# Mutating a nanobody against a Neisseriaceae periplasmic protein

We begin with a nanobody that lays its CDR3 loop against the helices of its target, a periplasmic protein from Neisseriaceae, while its framework and CDR2 meet a neighbouring loop. Every structure and binding effect we discuss is a model's prediction, and none has been measured.

Here is the target: MFNAKQRRFLRAAAVSGLLCGQPFLPAAALNIQDFQPNCDIRQLRLSREQYEELRSLRGEYKQAVERLNAQNRHSERARRDHLLRILSSSQFDERLAHRYIGERYETGLQFAEEELGIQYKFYQLLNPQQQRVWVQKCLT

Here is our starting nanobody: EVQLVESGGGLVQPGRSLTLSCAASGFTVSSAIVGWYRQAPGKQRELVAAIKGRRTQYADSVKGRFTISRDNAKNSIYLQMNSLRPEDTALYYCAASLLGGIVDYWGQGTQVTVSS

Backbone model:
């Protein structure tokens, strides 16, 4: 039997009626909506050195997005081929279905982890006063 | 240097349509999270719509009426606003996150006024 966290995850993954207005999965990574609308990096008054570190982090993010996009393009056909195999089989193949579901979420989880790591690095380049402003404006 | 320049705002009657444009420079819109926020007088700024990768997000109050899109060749994003209502009256900002969620850049804003 799945625990409460696993049941919540499975419910989100199994949402039916997906033609329009589909909900995002509850296990989704950070979204722009996770930050307060008043979150504005200019209020942190970053030093020149901090802006240089920020430029490096933006480069890391750009590369992570490019890897995700390339990975999605590469795997899209394979994913559709797996789906066709599952649907067209004379019997429901639970092992192939489980693999299909796992692969579909694994790429997203890996990217979400990279995103969170970049957010962490950004927070850590701030001094304590800047961190306090960031929390007040972006998280609360 | 990063810049976001909004255009296309104006005064329109209820039920009419507008398209907002945001020209971006200094970064590639396809590698960022980009979107539209709005702020009505006396209210907090709110998210209207965003694009992250191939996914779009909308505020509940605009779903079905507004459409965000991205043109990578022109390095621009757009907000198509249909069936406008007086409550859509606000200053609309183009916004970008180059850090995976935190908005780092804001435009100057373009005013949309929906009135008889």
């Amino acid at each position: 039997m799945f625990n409460a966290k696993q049941r919540r995850f499975l419910r989100a993954a199994a949402v039916s009626g997906l033609l329009c207005g589909q909900p995002f999965l509850p296990a989704a990574a950070l979204n722009i909506q996770d930050f307060q609308p008043n979150c504005d990096i200019r209020q942190l008054r970053l030093s020149r050195e901090q802006y240089e570190e920020l430029r490096s982090l933006r480069g890391e993010y750009k590369q992570a997005v490019e890897r995700l996009n390339a990975q999605n393009r590469h795997s899209e056909r394979a994913r559709r081929d797996h789906l066709l195999r599952i649907l067209s089989s004379s019997q429901f193949d639970e092992r192939l279905a489980h693999r299909y579901i796992g692969e579909r979420y694994e790429t997203g989880l890996q990217f979400a982890e990279e995103e969170l790591g970049i957010q962490y690095k950004f927070y850590q380049l701030l001094n304590p006063q800047q961190q306090r402003v960031w929390v007040q404006k972006c998280l609360t | 240097e990063v810049q976001l320049v909004e255009s296309g705002g104006g005064l329109v009657q209820p039920g009419r349509s507008l398209t907002l444009s945001c020209a971006a420079s200094g970064f590639t819109v396809s590698s960022a999270i980009v979107g539209w926020y709005r702020q009505a007088p006396g209210k907090q700024r709110e998210l209207v719509a965003a694009i992250k990768g191939r996914r779009t997000q909308y505020a509940d109050s605009v779903k079905g009426r507004f459409t965000i899109s991205r043109d990578n060749a022109k390095n621009s994003i757009y907000l198509q606003m249909n069936s406008l209502r007086p409550e859509d009256t606000a200053l609309y900002y183009c916004a970008a996150s180059l850090l995976g969620g935190i908005v780092d850049y804001w435009g100057q804003g373009t005013q949309v006024t929906v009135s008889s």

We number sequentially along each chain, without an antibody scheme. In the nanobody's CDR3, L99 rests among target L54, L57, R58 and F122, and I102 against a patch including target F122 and W134. Binder D104 forms a salt bridge with target R58, and binder K52, in CDR2, forms another with target E115.

All mutations are in the nanobody. Each variant is made from, and compared with, the best design so far, which we call the parent sequence.

## 1. G53F and G101A

G53 in CDR2 has no lasting contact, while G101 in CDR3 grazes target I32, F35 and Q119. Giving both a side chain brings a predicted gain, and we carry the pair forward.

F53 now lies against target V65, L68 and F111, whereas A101 makes only light contact. The nanobody shifts, losing contacts with target N31 and Q33. Covering a hydrophobic patch plausibly helps, though we cannot separate the two mutations.

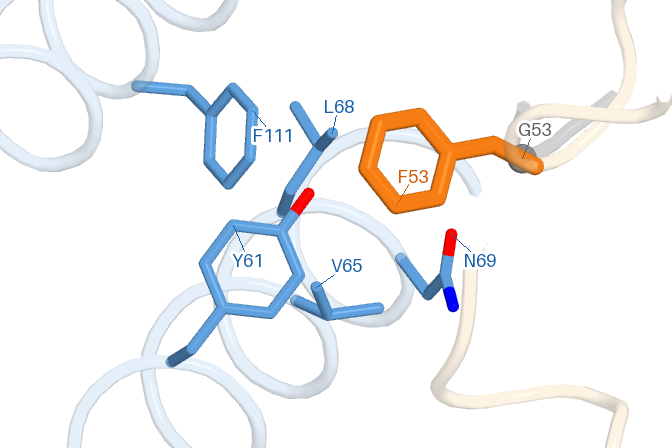
G53F beside target V65, L68 and F111, with the old side chain gray, the new one orange and target residues blue. Throughout, dashed lines are the polar contacts of just the one model drawn; the discussion ignores those that don't recur across predictions.

## 2. I33L, K52F and I102Y

I33 in CDR1 touches target F35, K52 pairs with target E115, and I102 sits against target F122 and W134. The result is a large predicted loss.

No reliable pose emerges, so we have no new contacts to inspect. Tyrosine may be too bulky at 102, but any of the three could be responsible.

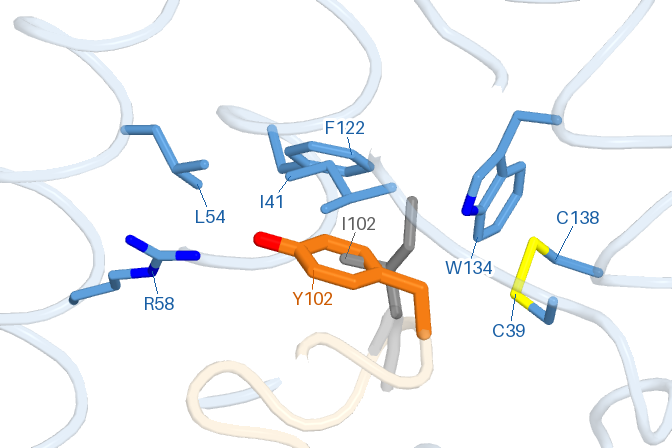
I102Y among target C39, I41, F122 and W134.

## 3. G100T and A101H

In CDR3, G100 brushes target Y61, E115 and Q119, and A101 brushes target D34 and Q119. Enlarging both is expected to hurt.

T100 meets target L30, Y61 and E115, and H101 meets target L30 and D34. However, the backbone of binder L99 loses its hydrogen bond to target Q119, suggesting that the added bulk unseats the loop.

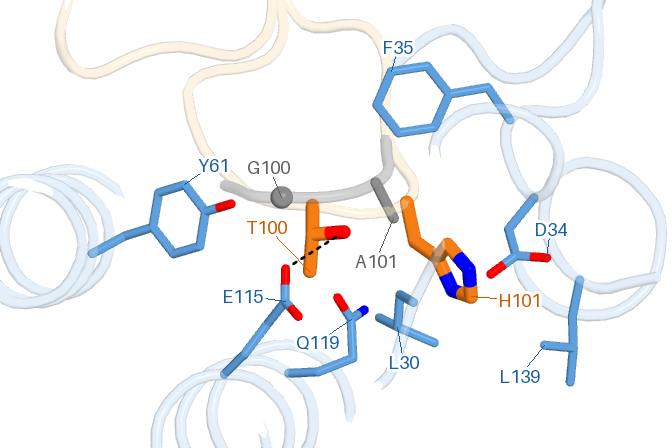
G100T and A101H with target L30, D34, Y61, E115 and Q119.

## 4. F53D and Y105W

F53 covers target V65, L68 and F111, while Y105 in CDR3 leans on target R58 and hydrogen bonds to it. Here the predicted loss is large.

The nanobody cannot be placed with confidence. A carboxylate on a hydrophobic patch is probably costly, and tryptophan also lacks the hydroxyl that tyrosine offers.

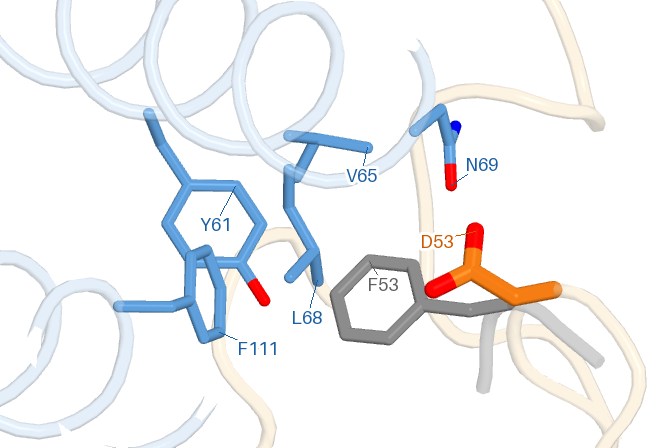
F53D laid onto the parent's pose, near target V65, L68 and F111.

## 5. S31T, F53Y and R55N

S31 in CDR1 skims target Y61, K62 and V65. In CDR2, F53 lies on target V65, L68 and F111, and R55 has no regular partner. These mutations are expected to help, and all three enter the parent sequence.

T31 settles against target K62 and V65, perhaps through its extra methyl group. Y53 touches target L68 and N69 and hydrogen bonds to N69 and N72. Binder N55 stays free, while I102 gains target L44. The benefit could have several sources.

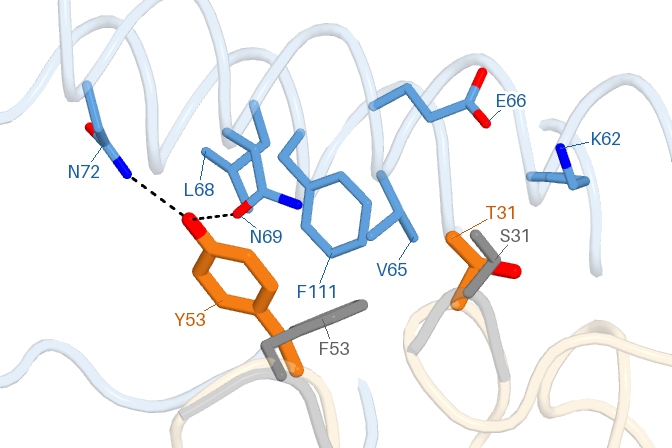
S31T and F53Y with target K62, V65, L68, N69 and N72.

## 6. A50L and D104K

A50 in CDR2 touches target I32, and D104 pairs with target R58. We get a large predicted loss, with no dependable pose.

Lysine would put a positive charge beside that arginine, so repulsion is a reasonable guess. Leucine might also crowd the target's loop.

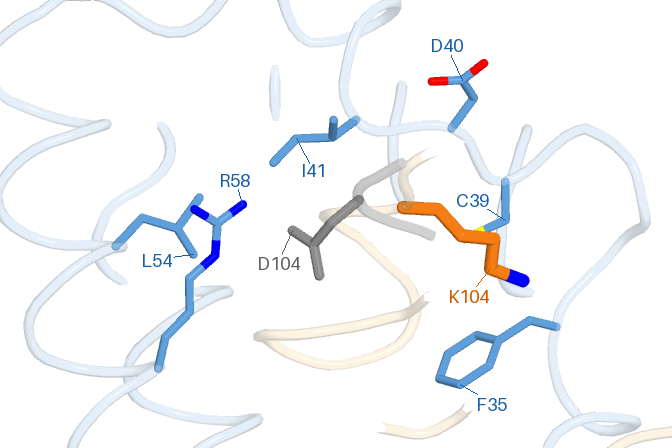
D104K laid onto the parent's pose, near target D40, I41 and R58.

## 7. K52Y and G100R

K52 pairs with target E115 and hydrogen bonds to the backbone of target L30, while G100 lightly touches target F35 and Q119. This combination is expected to hurt badly.

Y52 rests on target L30 without either polar link. R100 forms salt bridges with target D34 and E115 and a hydrogen bond to the backbone of target A29. Yet binder Y53 loses target L68 and N72, and L99 loses target F122. The new charge pairs may come at the expense of the existing fit.

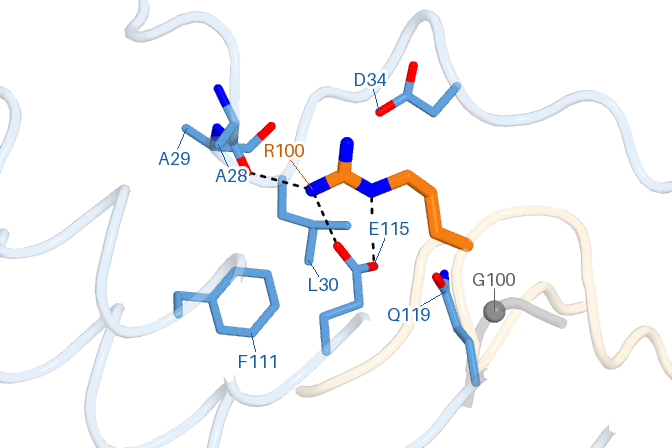
G100R with target A29, D34 and E115.

## 8. S30F and L98W

S30 in CDR1 just reaches target V65, and L98 in CDR3 lies along target R58. Making both aromatic gives a large predicted loss.

The rings may not fit, but without a trustworthy pose the contacts offer no explanation.

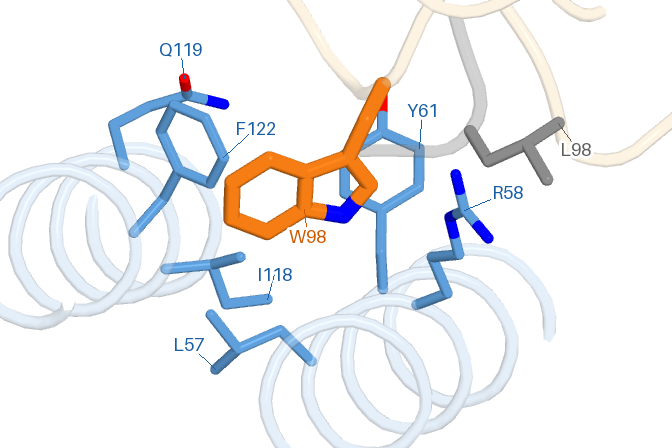
L98W laid onto the parent's pose, near target L57, R58 and Y61.

## 9. S30V and K52Y

S30 grazes target V65, and K52 links to target L30 and E115. Predicted binding falls steeply, and no convincing pose is found.

Every variant with a ring at 52 has now fared poorly, which suggests that aromatics are unwelcome there. Each also carries other mutations, so this remains an inference.

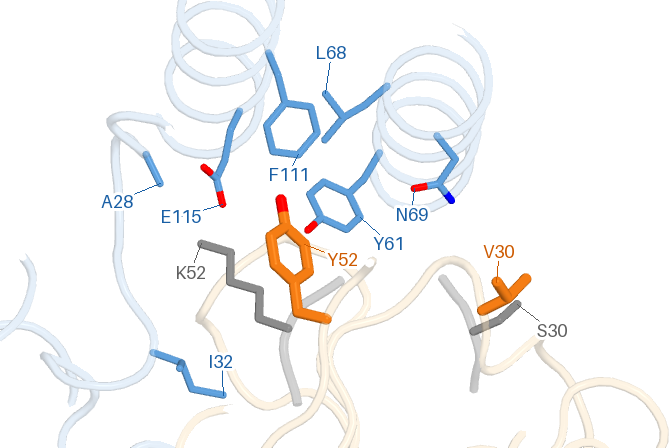
S30V and K52Y with target Y61, N69, F111 and E115.

## 10. Y58N and L99D

Binder Y58, in CDR2, brushes target Q33. L99 nestles among target L54, L57, R58, I118 and F122, with its backbone bonded to target Q119. The predicted loss is again large.

The placement is uncertain, but burying aspartate in a mostly hydrophobic pocket is the likelier cause.

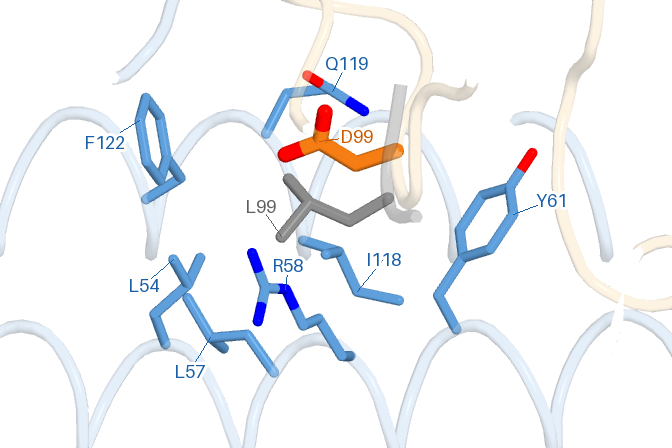
L99D laid onto the parent's pose, among target L54, L57, I118 and F122.

## 11. K52L and Y53V

K52 holds target L30 and E115, while Y53 engages target L68, N69 and N72. Predicted binding is essentially unchanged, so we keep the parent sequence.

L52 finds target V65 and F111, and V53 stays against target L68 and N69. The binder's backbone gains hydrogen bonds to target N69 and Q33, although I102 loses target L44. Apparently the salt bridge at 52 is dispensable when other contacts compensate.

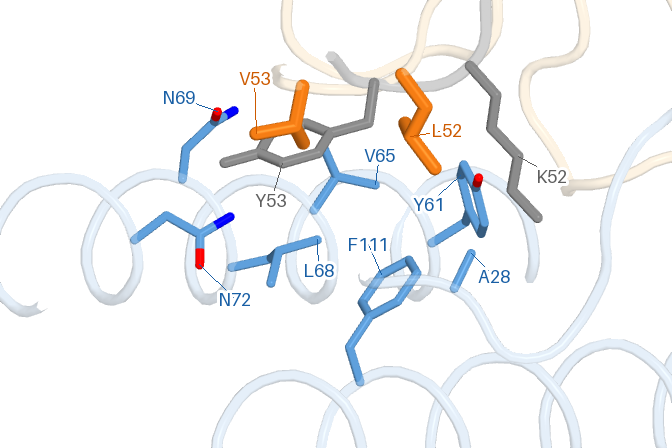
K52L and Y53V with target V65, L68, N69 and F111.

## 12. L98Y and A101Q

L98 rests on target R58. In the present parent sequence, A101 touches target F122 and hydrogen bonds through its backbone to target Q119 and W134. These changes are expected to hurt considerably.

Y98 keeps target R58 and adds Y61, but Q101 trades alanine's contacts for target I32 and F35. Binder I102 loses target D40 and L44 while gaining W134. Glutamine may be too large to let the backbone sit as before.

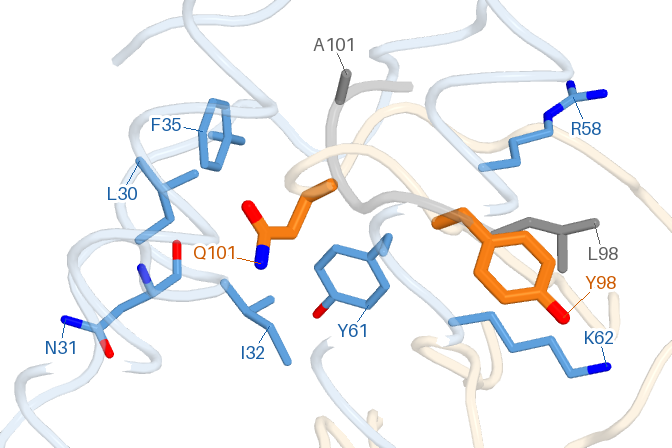
L98Y and A101Q near target I32, F35, R58 and Y61, with the parent laid onto the new pose.

## 13. Y53G, Q57M and D104S

Y53 contacts target L68, N69 and N72, Q57 in CDR2 hydrogen bonds to target N31, and D104 pairs with target R58. Together the mutations bring a predicted loss.

The pose shifts, and G53 has no stable partner. M57 lies against target L30 and N31, while S104 touches target C39 and bonds backbone to backbone with target I41. These probably cannot repay the missing ring and the salt bridges lost at both 104 and 52.

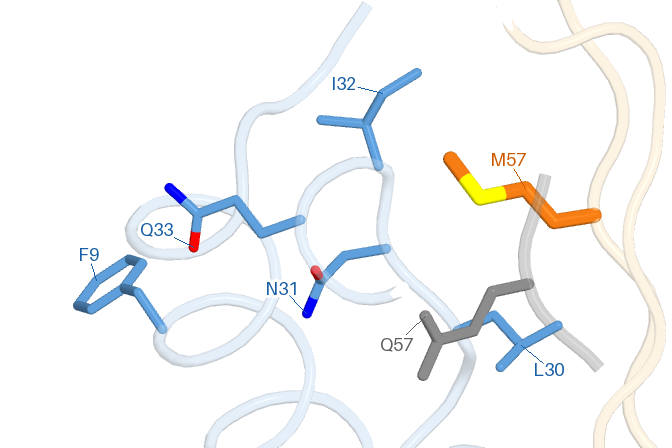
Q57M beside target L30, N31, I32 and Q33.

## 14. T31S and G100A

T31 sits on target K62 and V65, and G100 skims target F35 and Q119. We remove one methyl group and add another, and the predicted loss is large.

S31 retains only target K62. A100 presses on target Y61 and E115, L99 loses its backbone bond to target Q119, and I102 loses target L44 and C138. That same bond disappears in variant 3, so the loop may need glycine's small size or flexibility at 100.

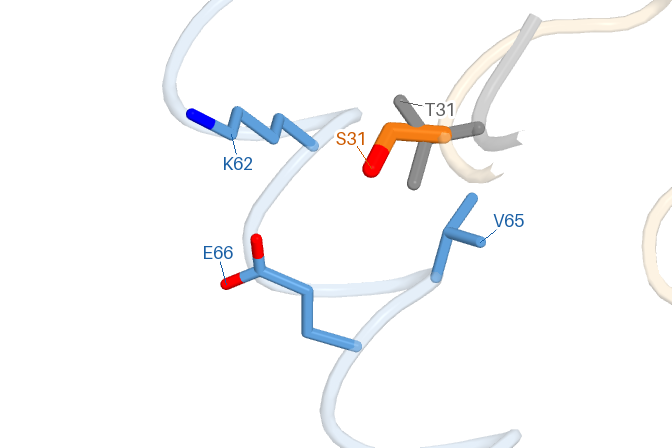
T31S beside target K62, V65 and E66.

## 15. Q57M, A101L and D104S

Q57 bonds to target N31, A101 engages target Q119, F122 and W134, and D104 pairs with target R58. This set is expected to hurt greatly.

The nanobody moves, and K52 loses its salt bridge. M57 makes only glancing contact, L101 turns to target L30, D34 and F35, and S104 again meets target C39 and I41. As in variant 12, a larger residue at 101 seems unable to occupy alanine's place.

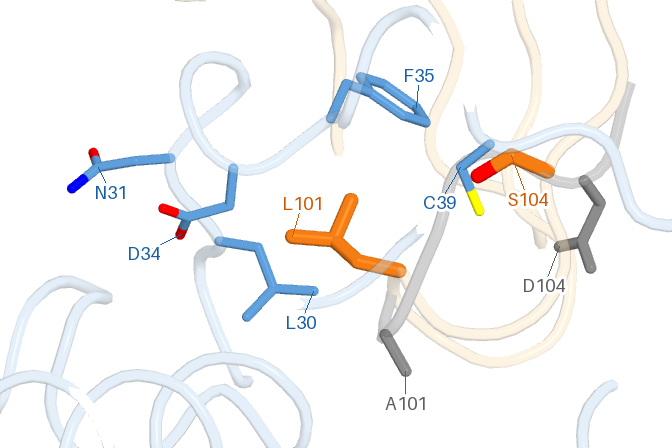
A101L and D104S near target L30, D34, F35 and C39, with the parent laid onto the new pose.

## 16. Y53F and R54G

Y53 touches target L68 and N69 and hydrogen bonds to N69 and N72. Its CDR2 neighbour R54 only grazes target N72. We see a predicted gain, and both mutations join the parent sequence.

F53 lies against target Y61, V65 and F111, while G54 makes no lasting contact. Binder K52 gains a hydrogen bond to target N31, and A101 and V103 gain packing against target Q119 and C39, respectively. Since the opposite swap at 53 is part of an earlier gain, phenylalanine need not always beat tyrosine. Perhaps the adjacent glycine lets the ring settle.

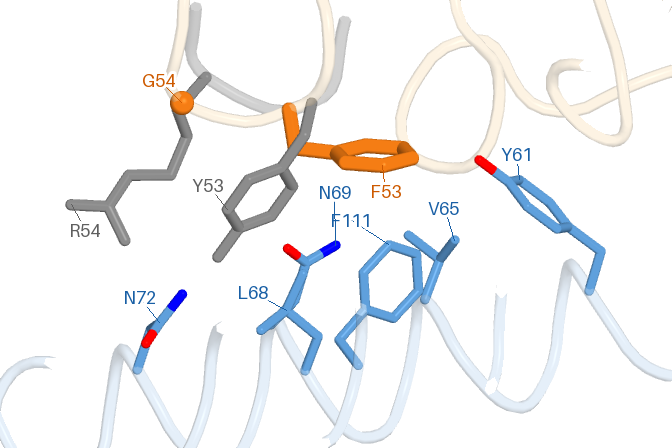
Y53F and R54G with target Y61, V65, N72 and F111.

## 17. V34I, K52R and Q57M

V34 in CDR1 and Q57 have no consistent partners in this parent sequence, while K52 bonds to target N31 and pairs with target E115. The outcome is a large predicted loss.

R52 keeps both links and adds one to the backbone of target L30. M57 meets target I32 and Q33, and I34 stays off the interface. Meanwhile, G100 and A101 lose contacts with target Q119, and L99 loses target Y61. The local contacts do not explain the result, but a disturbed CDR3 might.

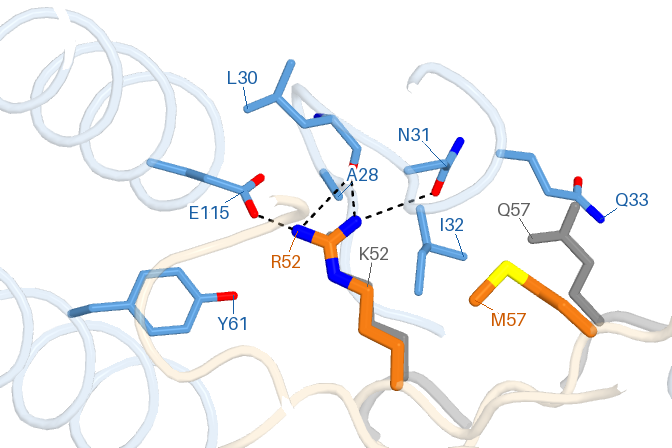
K52R and Q57M near target L30, N31, I32, Q33 and E115, with the parent laid onto the new pose.

## 18. F53G and S97A

F53 covers target Y61, V65 and F111, and S97 in CDR3 has no persistent contact. This variant is expected to hurt severely.

Neither new residue holds on to the target. Binder K52 loses its bond to target N31, and G100 and A101 again lose contacts with target Q119. Uncovering the hydrophobic patch is the most likely reason, although S97A may contribute.

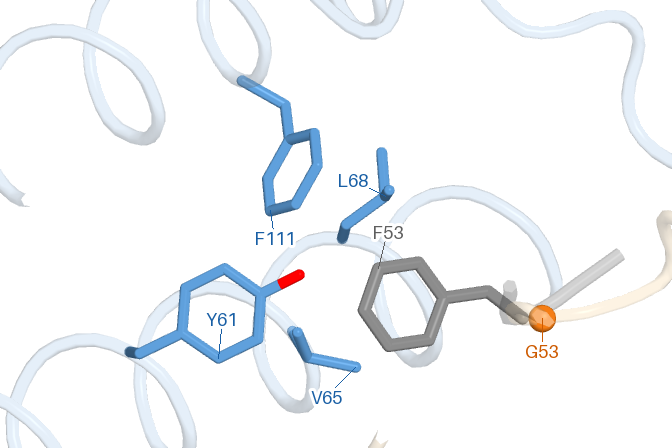
F53G beside target Y61, V65, L68 and F111.

## What the predictions favor

Our best design is variant 16, carrying S31T, G53F, R54G, R55N and G101A. It shows a large predicted gain over the start, with moderate confidence in the modelled interface.

Here is its sequence: EVQLVESGGGLVQPGRSLTLSCAASGFTVSTAIVGWYRQAPGKQRELVAAIKFGNTQYADSVKGRFTISRDNAKNSIYLQMNSLRPEDTALYYCAASLLGAIVDYWGQGTQVTVSS

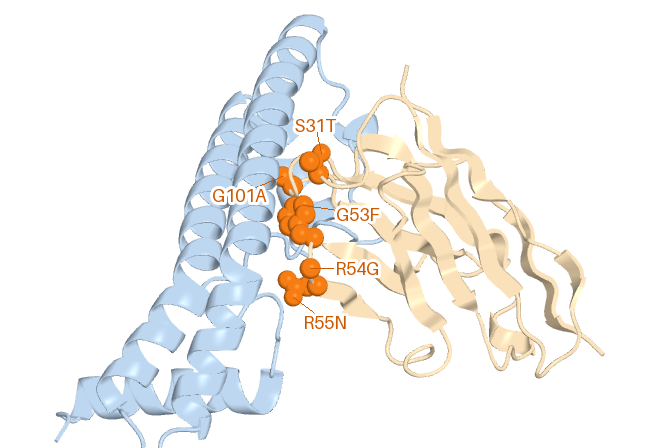
The whole final complex, with the target pale blue, the binder pale orange and side chains that differ from the start as orange spheres.

So what does this target want? The predictions favor a closely fitted CDR3 with two aliphatic anchors: L99 against target L54, Y61 and F122, and I102 against target C39, D40, I41, L44 and F122. Between them they favor small residues, G100 and A101. This stretch hydrogen bonds through its backbone to target Q119 and W134, while the backbone of V103 pairs with target C39 and I41. Binder L98, an acidic D104 and Y105 surround target R58, and framework W106 holds target D40.

Outside CDR3, they favor an aromatic ring at 53 over target Y61, V65 and F111, and threonine at 31 against target K62 and V65. Lysine at 52 suits target E115, although leucine is tolerated alongside valine at 53.

They argue against aspartate at 53 or 99, glycine at 53, rings at 52 or 98, added bulk at 100 to 102, and removing the negative charge at 104. These lessons are inferred from mutations made in combination. Across them, new side-chain contacts seldom appear to make up for disturbing the fit of CDR3.